A binder at this site on a Roadblock/LC7 domain protein from Roseobacteraceae has to cover nonpolar side chains spread over helices, strands and a loop, while accommodating charged groups that are costly to remove from water.

Target sequence: MIHSERLDAMRADIAGCSLVSFGDLQTALALRTSSAAPCPREKLDEIFAQAVASFAAADKLAQDMAQGGEPAEDTLVMTPRDLRVFVRSQSNGADVVCAVGDSHEAVPAMIASARELLRVAARGG

Starting nanobody (VHH): QVQLVESGGGLVQAGGSLRLSCAASGRYFSDLTMGWFRQAPGKEREIVGAINSSGDRTYYADSVRGRVTISRDYAQNTVYLQMNSLKPEDTAVYYCAATFLSSAYALLQEALAFYWGQGTQVTVSS

In silico complex, binder last:
Amino acid sequence: MIHSERLDAMRADIAGCSLVSFGDLQTALALRTSSAAPCPREKLDEIFAQAVASFAAADKLAQDMAQGGEPAEDTLVMTPRDLRVFVRSQSNGADVVCAVGDSHEAVPAMIASARELLRVAARGG
Amino acid sequence: QVQLVESGGGLVQAGGSLRLSCAASGRYFSDLTMGWFRQAPGKEREIVGAINSSGDRTYYADSVRGRVTISRDYAQNTVYLQMNSLKPEDTAVYYCAATFLSSAYALLQEALAFYWGQGTQVTVSS
């Protein structure tokens, strides 16, 4: 289980990061969210639907175009206003962290911190 | 910040070989998935191939498969593109690119390449 304080810390520590959410790819549901501004449930549902679709597209591309075809560990969606980074658990393939930032410069930190959150979740918190 | 500098381009006869280098500056080299793109005159830029951050997975475009090899040297923070059996249609500007996404296949989506070099010209004479 991921406590809200860990999500708050990740979002606060990364310049330009406005949202960090932990959830489940199989259900497409957010379980815990840290947001700089109020985030409607509809927006969270959209973000997690994007995570599901983005991983499906990346995995299909790897299968169709490349040797090996290993599932993608992370992916990204660019919108006109933000970057949305998705990192999934390597241990179960269902736990996911979604992070929203405002520039390319935040992406390395968002990926690294998301991986750490997923490691903590995999160990039982 | 990551800066990428390509080198090794030049003029080579058809059938020849050339090795391009991409030196990365900054402290994140071992976290980068890196690849090579090329753009021939009047054509869209296309991926040539990529190597993941750990170096154990590579991807090569069909147009170059069997003629190129990508490798990386963590001590020198450098990725190499070895090109053999060069053809006139390989004439292009070659760009090094990098992303923090983990899969060698991430660079199949050019928009996911966050860092680009300035390019190095390769010209293959007939």

All structures and binding effects described here were predicted computationally, and none is an experimental finding. Edits were made only in the binder, each time on the best design so far, called the parent. Numbering is sequential along each chain.

## Round 1

L101→H replaced a CDR3 leucine that lay against target strand residues D74, T75 and L76. Against the parent, it likely lost heavily on binding. No reliable complex emerged, suggesting that a polar ring substituted poorly for an aliphatic side chain there.

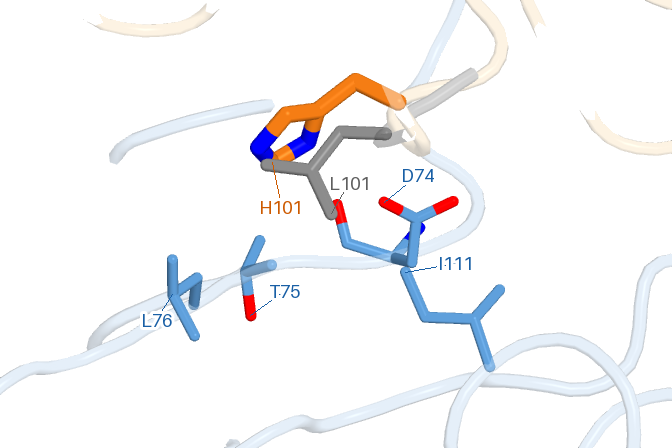
L101→H beside target D74, T75, L76 and I111, with the old side chain gray, the new one orange and target residues blue. In every panel, a dashed line is a polar contact in that particular model; the discussion ignores those that don't recur across predictions.

## Round 2

R57→K/S102→Y changed a CDR2 arginine salt-bridged to target E70 and a CDR3 serine hydrogen-bonded to target D74 and R115. The variant was predicted to bind far less strongly than the parent. It could not be placed with confidence. Tyrosine may have crowded the serine's polar niche, although the two effects were not separated.

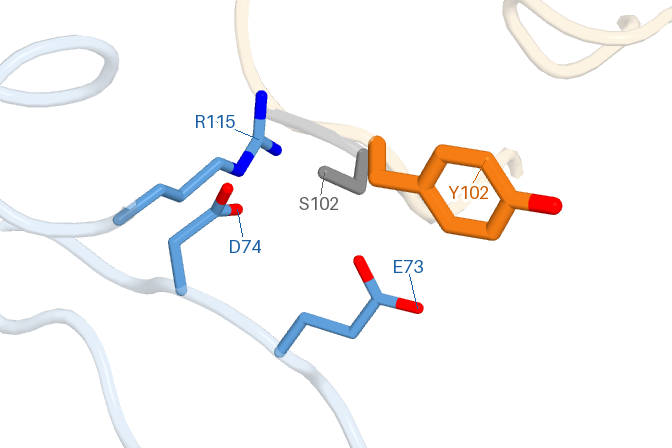
S102→Y overlaid on the parent's pose, near target E73, D74 and R115.

## Round 3

The edits were S54→G/F100→Y/Y105→F/L112→Y. S54 had no persistent contact, while F100 touched target P108, Y105 target A62 and A66, and L112 target L76. Introducing them left computed affinity about unchanged, and the parent was kept. Y100 still met target P108, F105 lay on target A62 and M65, and Y112 added a hydrogen bond to the target L76 backbone. That bond may only have repaid the cost of desolvating its hydroxyl.

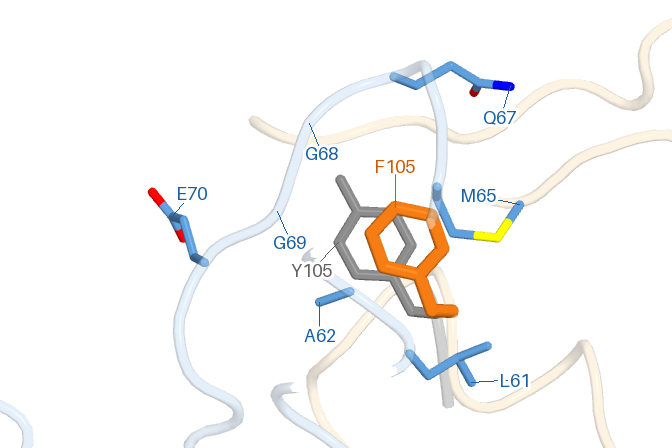
Y105→F near target L61, A62 and M65.

## Round 4

F114→N removed a CDR3 ring resting on target L76, H104 and V107. The model indicated a greatly weakened interface. It gave no dependable pose, plausibly because a small polar amide could not cover this largely nonpolar patch.

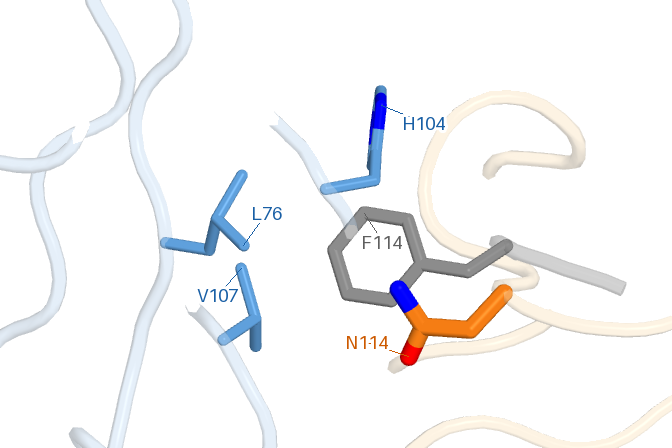
F114→N beside target L76, H104 and V107.

## Round 5

S102→L removed the hydroxyl that bonded to target D74 and R115. The edit sharply weakened predicted binding. The binding geometry became uncertain, consistent with a bulkier side chain unable to hydrogen-bond to its charged neighbours.

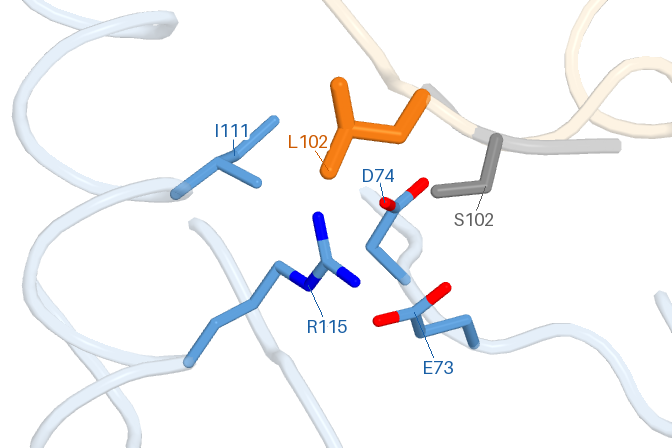
S102→L near target E73, D74, I111 and R115.

## Round 6

Y115→W enlarged a CDR3 residue with no stable target contact. It likely lost to the parent on binding. W115 only grazed target H104, and binder F114 lost contact with target V107, so the indole may have disturbed neighbouring packing.

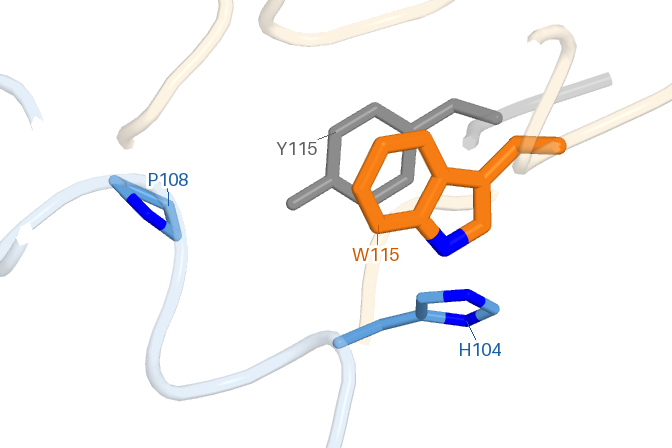
Y115→W near target H104 and P108.

## Round 7

F100→W/L101→V/S102→R/L112→P altered CDR3 residues that together touched target P108, R115 and the D74–L76 strand. The variant was expected to bind far more weakly than the parent. No convincing complex formed. Arginine near target R115, a shorter residue at binder position 101 or a proline-constrained backbone could each have contributed.

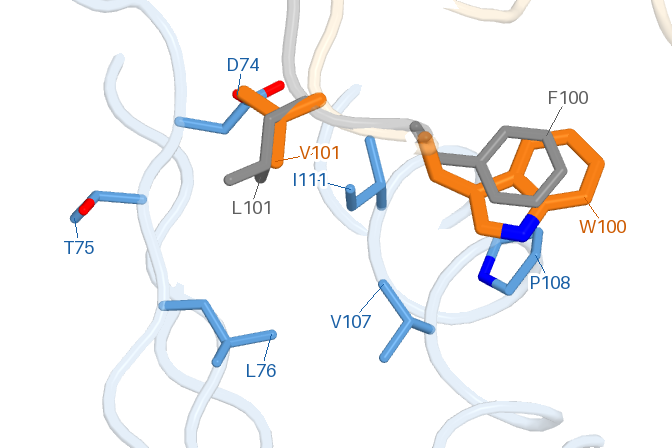
L101→V/F100→W overlaid on the parent's pose, near target D74–L76, V107 and P108.

## Round 8

Y59→W changed a CDR2 ring in contact with target M65. Introducing it increased predicted affinity, and the variant became the parent. W59 stayed on M65, whose flexible thioether may suit the broader indole. Elsewhere, target H104 gained packing from binder F100 and a hydrogen bond from binder Y115, while binder F114 lost target V107. That last contact was therefore apparently dispensable.

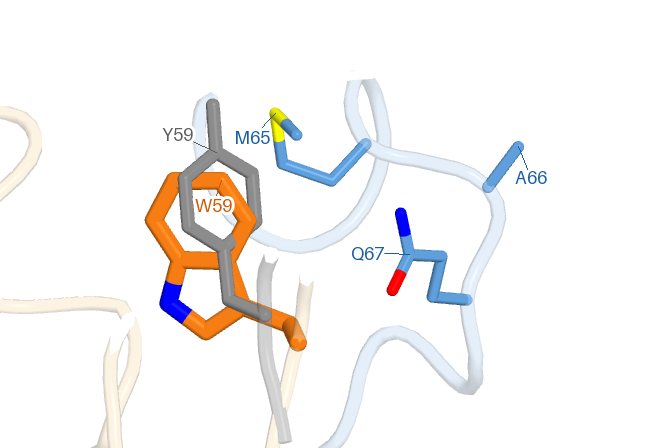
Y59→W beside target M65, A66 and Q67.

## Round 9

F100→Y added a hydroxyl to the ring covering target H104, V107 and P108. In the model, the interface remained about as strong, and the edit was not kept. Y100 held V107 and P108 but not H104, suggesting that either ring supplied the useful packing.

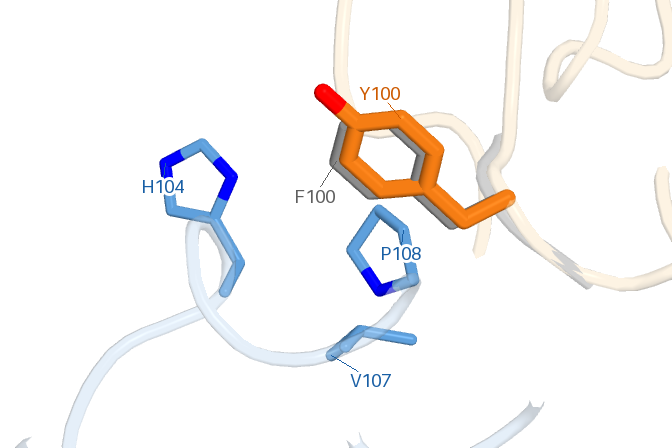
F100→Y beside target H104, V107 and P108.

## Round 10

F100→W/Y105→L changed that same ring and a CDR3 tyrosine that touched target A62 and M65 and hydrogen-bonded to the target Q67 backbone. The pair weakened predicted binding. W100 met target V107 and P108, and L105 met target L61, A62 and M65 without the hydrogen bond. Binder L108, Q109 and Y115 lost contacts with target M65, L61 and H104, respectively, suggesting a less well seated loop.

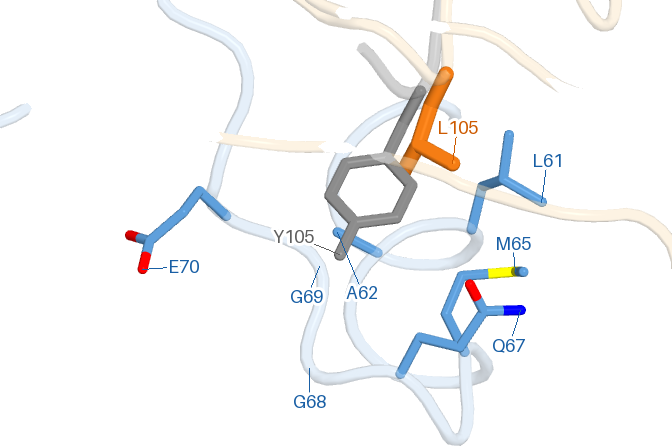
Y105→L near target L61, A62, M65 and Q67.

## Round 11

W59→Y/T99→N/A104→G/Y105→L reverted the tryptophan on target M65, changed two residues without lasting contacts, and replaced the tyrosine at target A62, M65 and Q67. Against the parent, the set likely lost by a wide margin. Y59 merely brushed target Q67, and L105 lay on target A62 and A72. Neither now covered target M65, which may explain the loss.

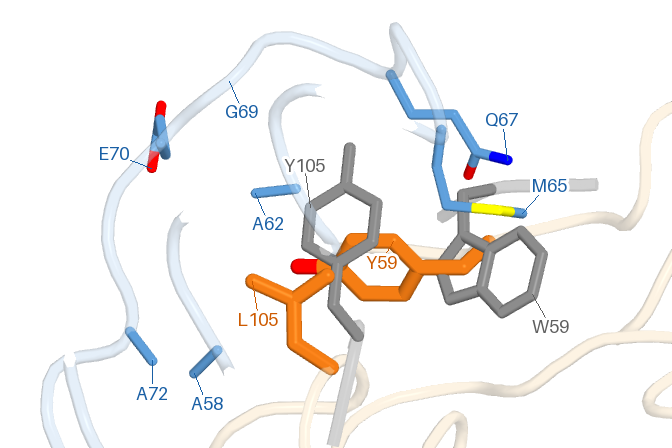
Y105→L/W59→Y near target A62, M65, Q67 and A72.

## Round 12

The edits were D31→Y/W59→Y/Y105→F/A111→L. D31 in CDR1 touched target P108, A111 grazed target M78, and W59 and Y105 engaged the region around target M65. The variant was predicted to bind much less strongly. Its placement was unresolved, so contacts offered no explanation, though giving up W59 probably contributed.

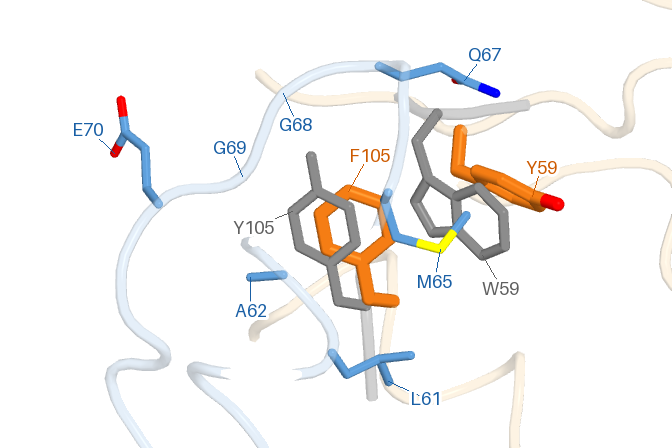
Y105→F/W59→Y near target A62, M65 and Q67.

## Round 13

S102→N substituted an amide for the hydroxyl bonded to target D74 and R115. Introducing it greatly decreased computed affinity. No trustworthy pose remained. Since polar asparagine fared as badly as leucine, the position probably required serine's small size and bonding geometry.

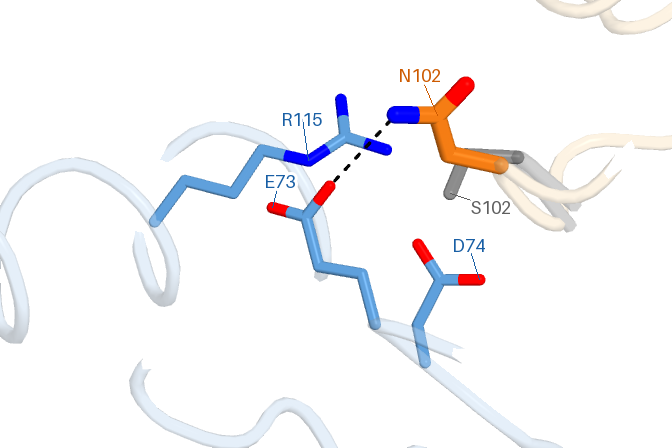
S102→N near target E73, D74 and R115.

## Round 14

F100→Y/F114→L changed one ring on target H104, V107 and P108 and another on target L76, M78 and H104. The model indicated a stronger interface, and both edits were carried forward. Y100 retained V107 and P108. L114 kept its predecessor's partners and added a hydrogen bond from its backbone to target H104, which lost its bond to binder Y115. Because F100→Y alone had been neutral, the gain probably came from leucine, perhaps by letting the backbone approach more closely.

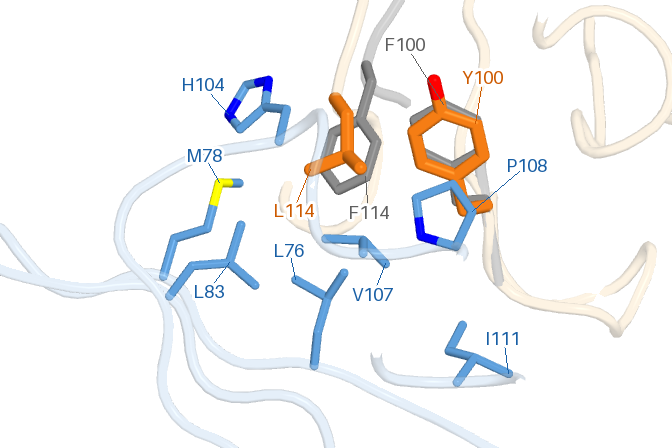
F114→L/F100→Y near target L76, M78, H104, V107 and P108.

## Round 15

The edits were Y28→T/D31→L/Y105→F/L112→N. In CDR1, Y28 skimmed target E105 and P108, and D31 skimmed P108. Y105 lay on target A62, M65 and G69, and L112 on target L76. The combination improved predicted binding and became the parent.

L31 now packed against target P108, F105 kept target M65 and G69, and binder R57 gained a hydrogen bond to the target G68 backbone. T28 made no regular contact, and N112 only brushed target L76. Replacing a carboxylate with leucine beside proline may have helped, but no edit was isolated.

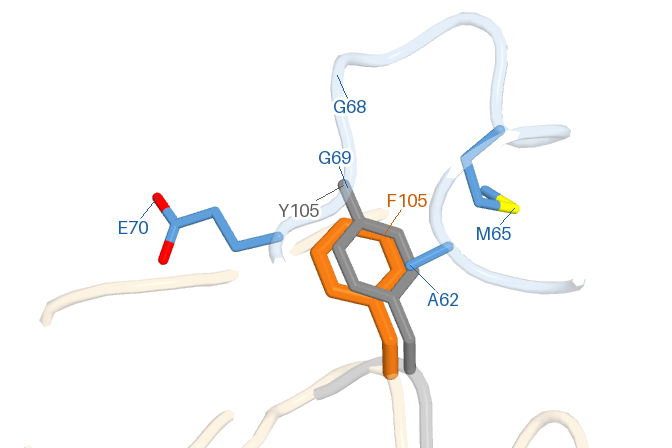
Y105→F near target A62, M65 and G69.

## Round 16

L114→K replaced the leucine set against target L76, M78 and H104. It likely lost badly to the parent on binding. The complex could not be modelled confidently, plausibly because burying a charge in this patch was costly.

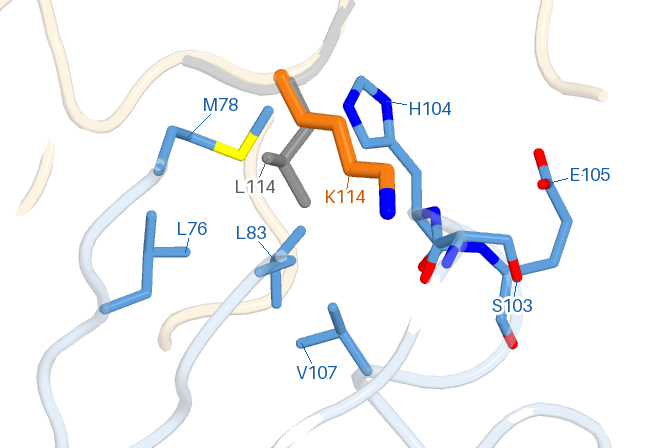
L114→K overlaid on the parent's pose, near target L76, M78 and H104.

## Round 17

Y100→F/L101→Y/S102→D/S103→G rewrote a CDR3 stretch. Y100 touched target V107 and P108, L101 lay along target D74–L76, S102 bonded to D74, and S103 grazed it. The edits severely weakened predicted binding. No credible pose was found. Repulsion between binder D102 and target D74 was one possible cause, and crowding by Y101 another.

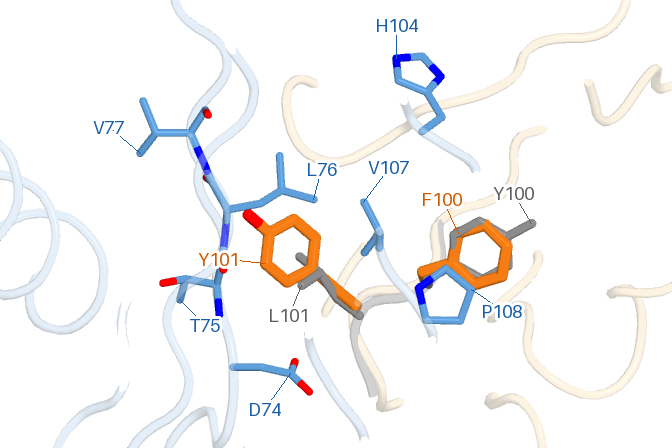
Y100→F/L101→Y overlaid on the parent's pose, near target D74–L76, V107 and P108.

## Design and interface

The best design came from round 15 and carried Y28→T/D31→L/Y59→W/F100→Y/Y105→F/L112→N/F114→L. It was predicted to bind far better than the start, with a confidently modelled interface.

Final sequence: QVQLVESGGGLVQAGGSLRLSCAASGRTFSLLTMGWFRQAPGKEREIVGAINSSGDRTWYADSVRGRVTISRDYAQNTVYLQMNSLKPEDTAVYYCAATYLSSAFALLQEANALYWGQGTQVTVSS

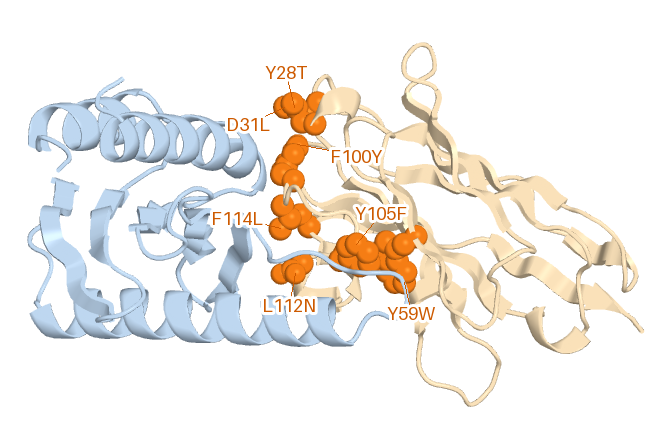
The final complex, with the target pale blue, the binder pale orange and side chains that differ from the start as orange spheres.

The predictions favored nonpolar packing around a small polar anchor. Binder S102 provided that anchor at target D74, with L101 along the same strand, and every variant altering either fared far worse. At binder position 114, facing target L76, M78 and H104, they favored a hydrophobic side chain, apparently leucine over phenylalanine.

Target M65 was best served by tryptophan at binder position 59, alongside L108 and an aromatic residue at 105. Target V107 and P108 accepted phenylalanine or tyrosine at binder position 100, and leucine at 31 may have added useful cover. The predictions argued against enlarging binder S102, placing histidine at 101, asparagine or lysine at 114, or tryptophan at 115. Less certainly, they also disfavored leucine at 105, which was tried only alongside other edits.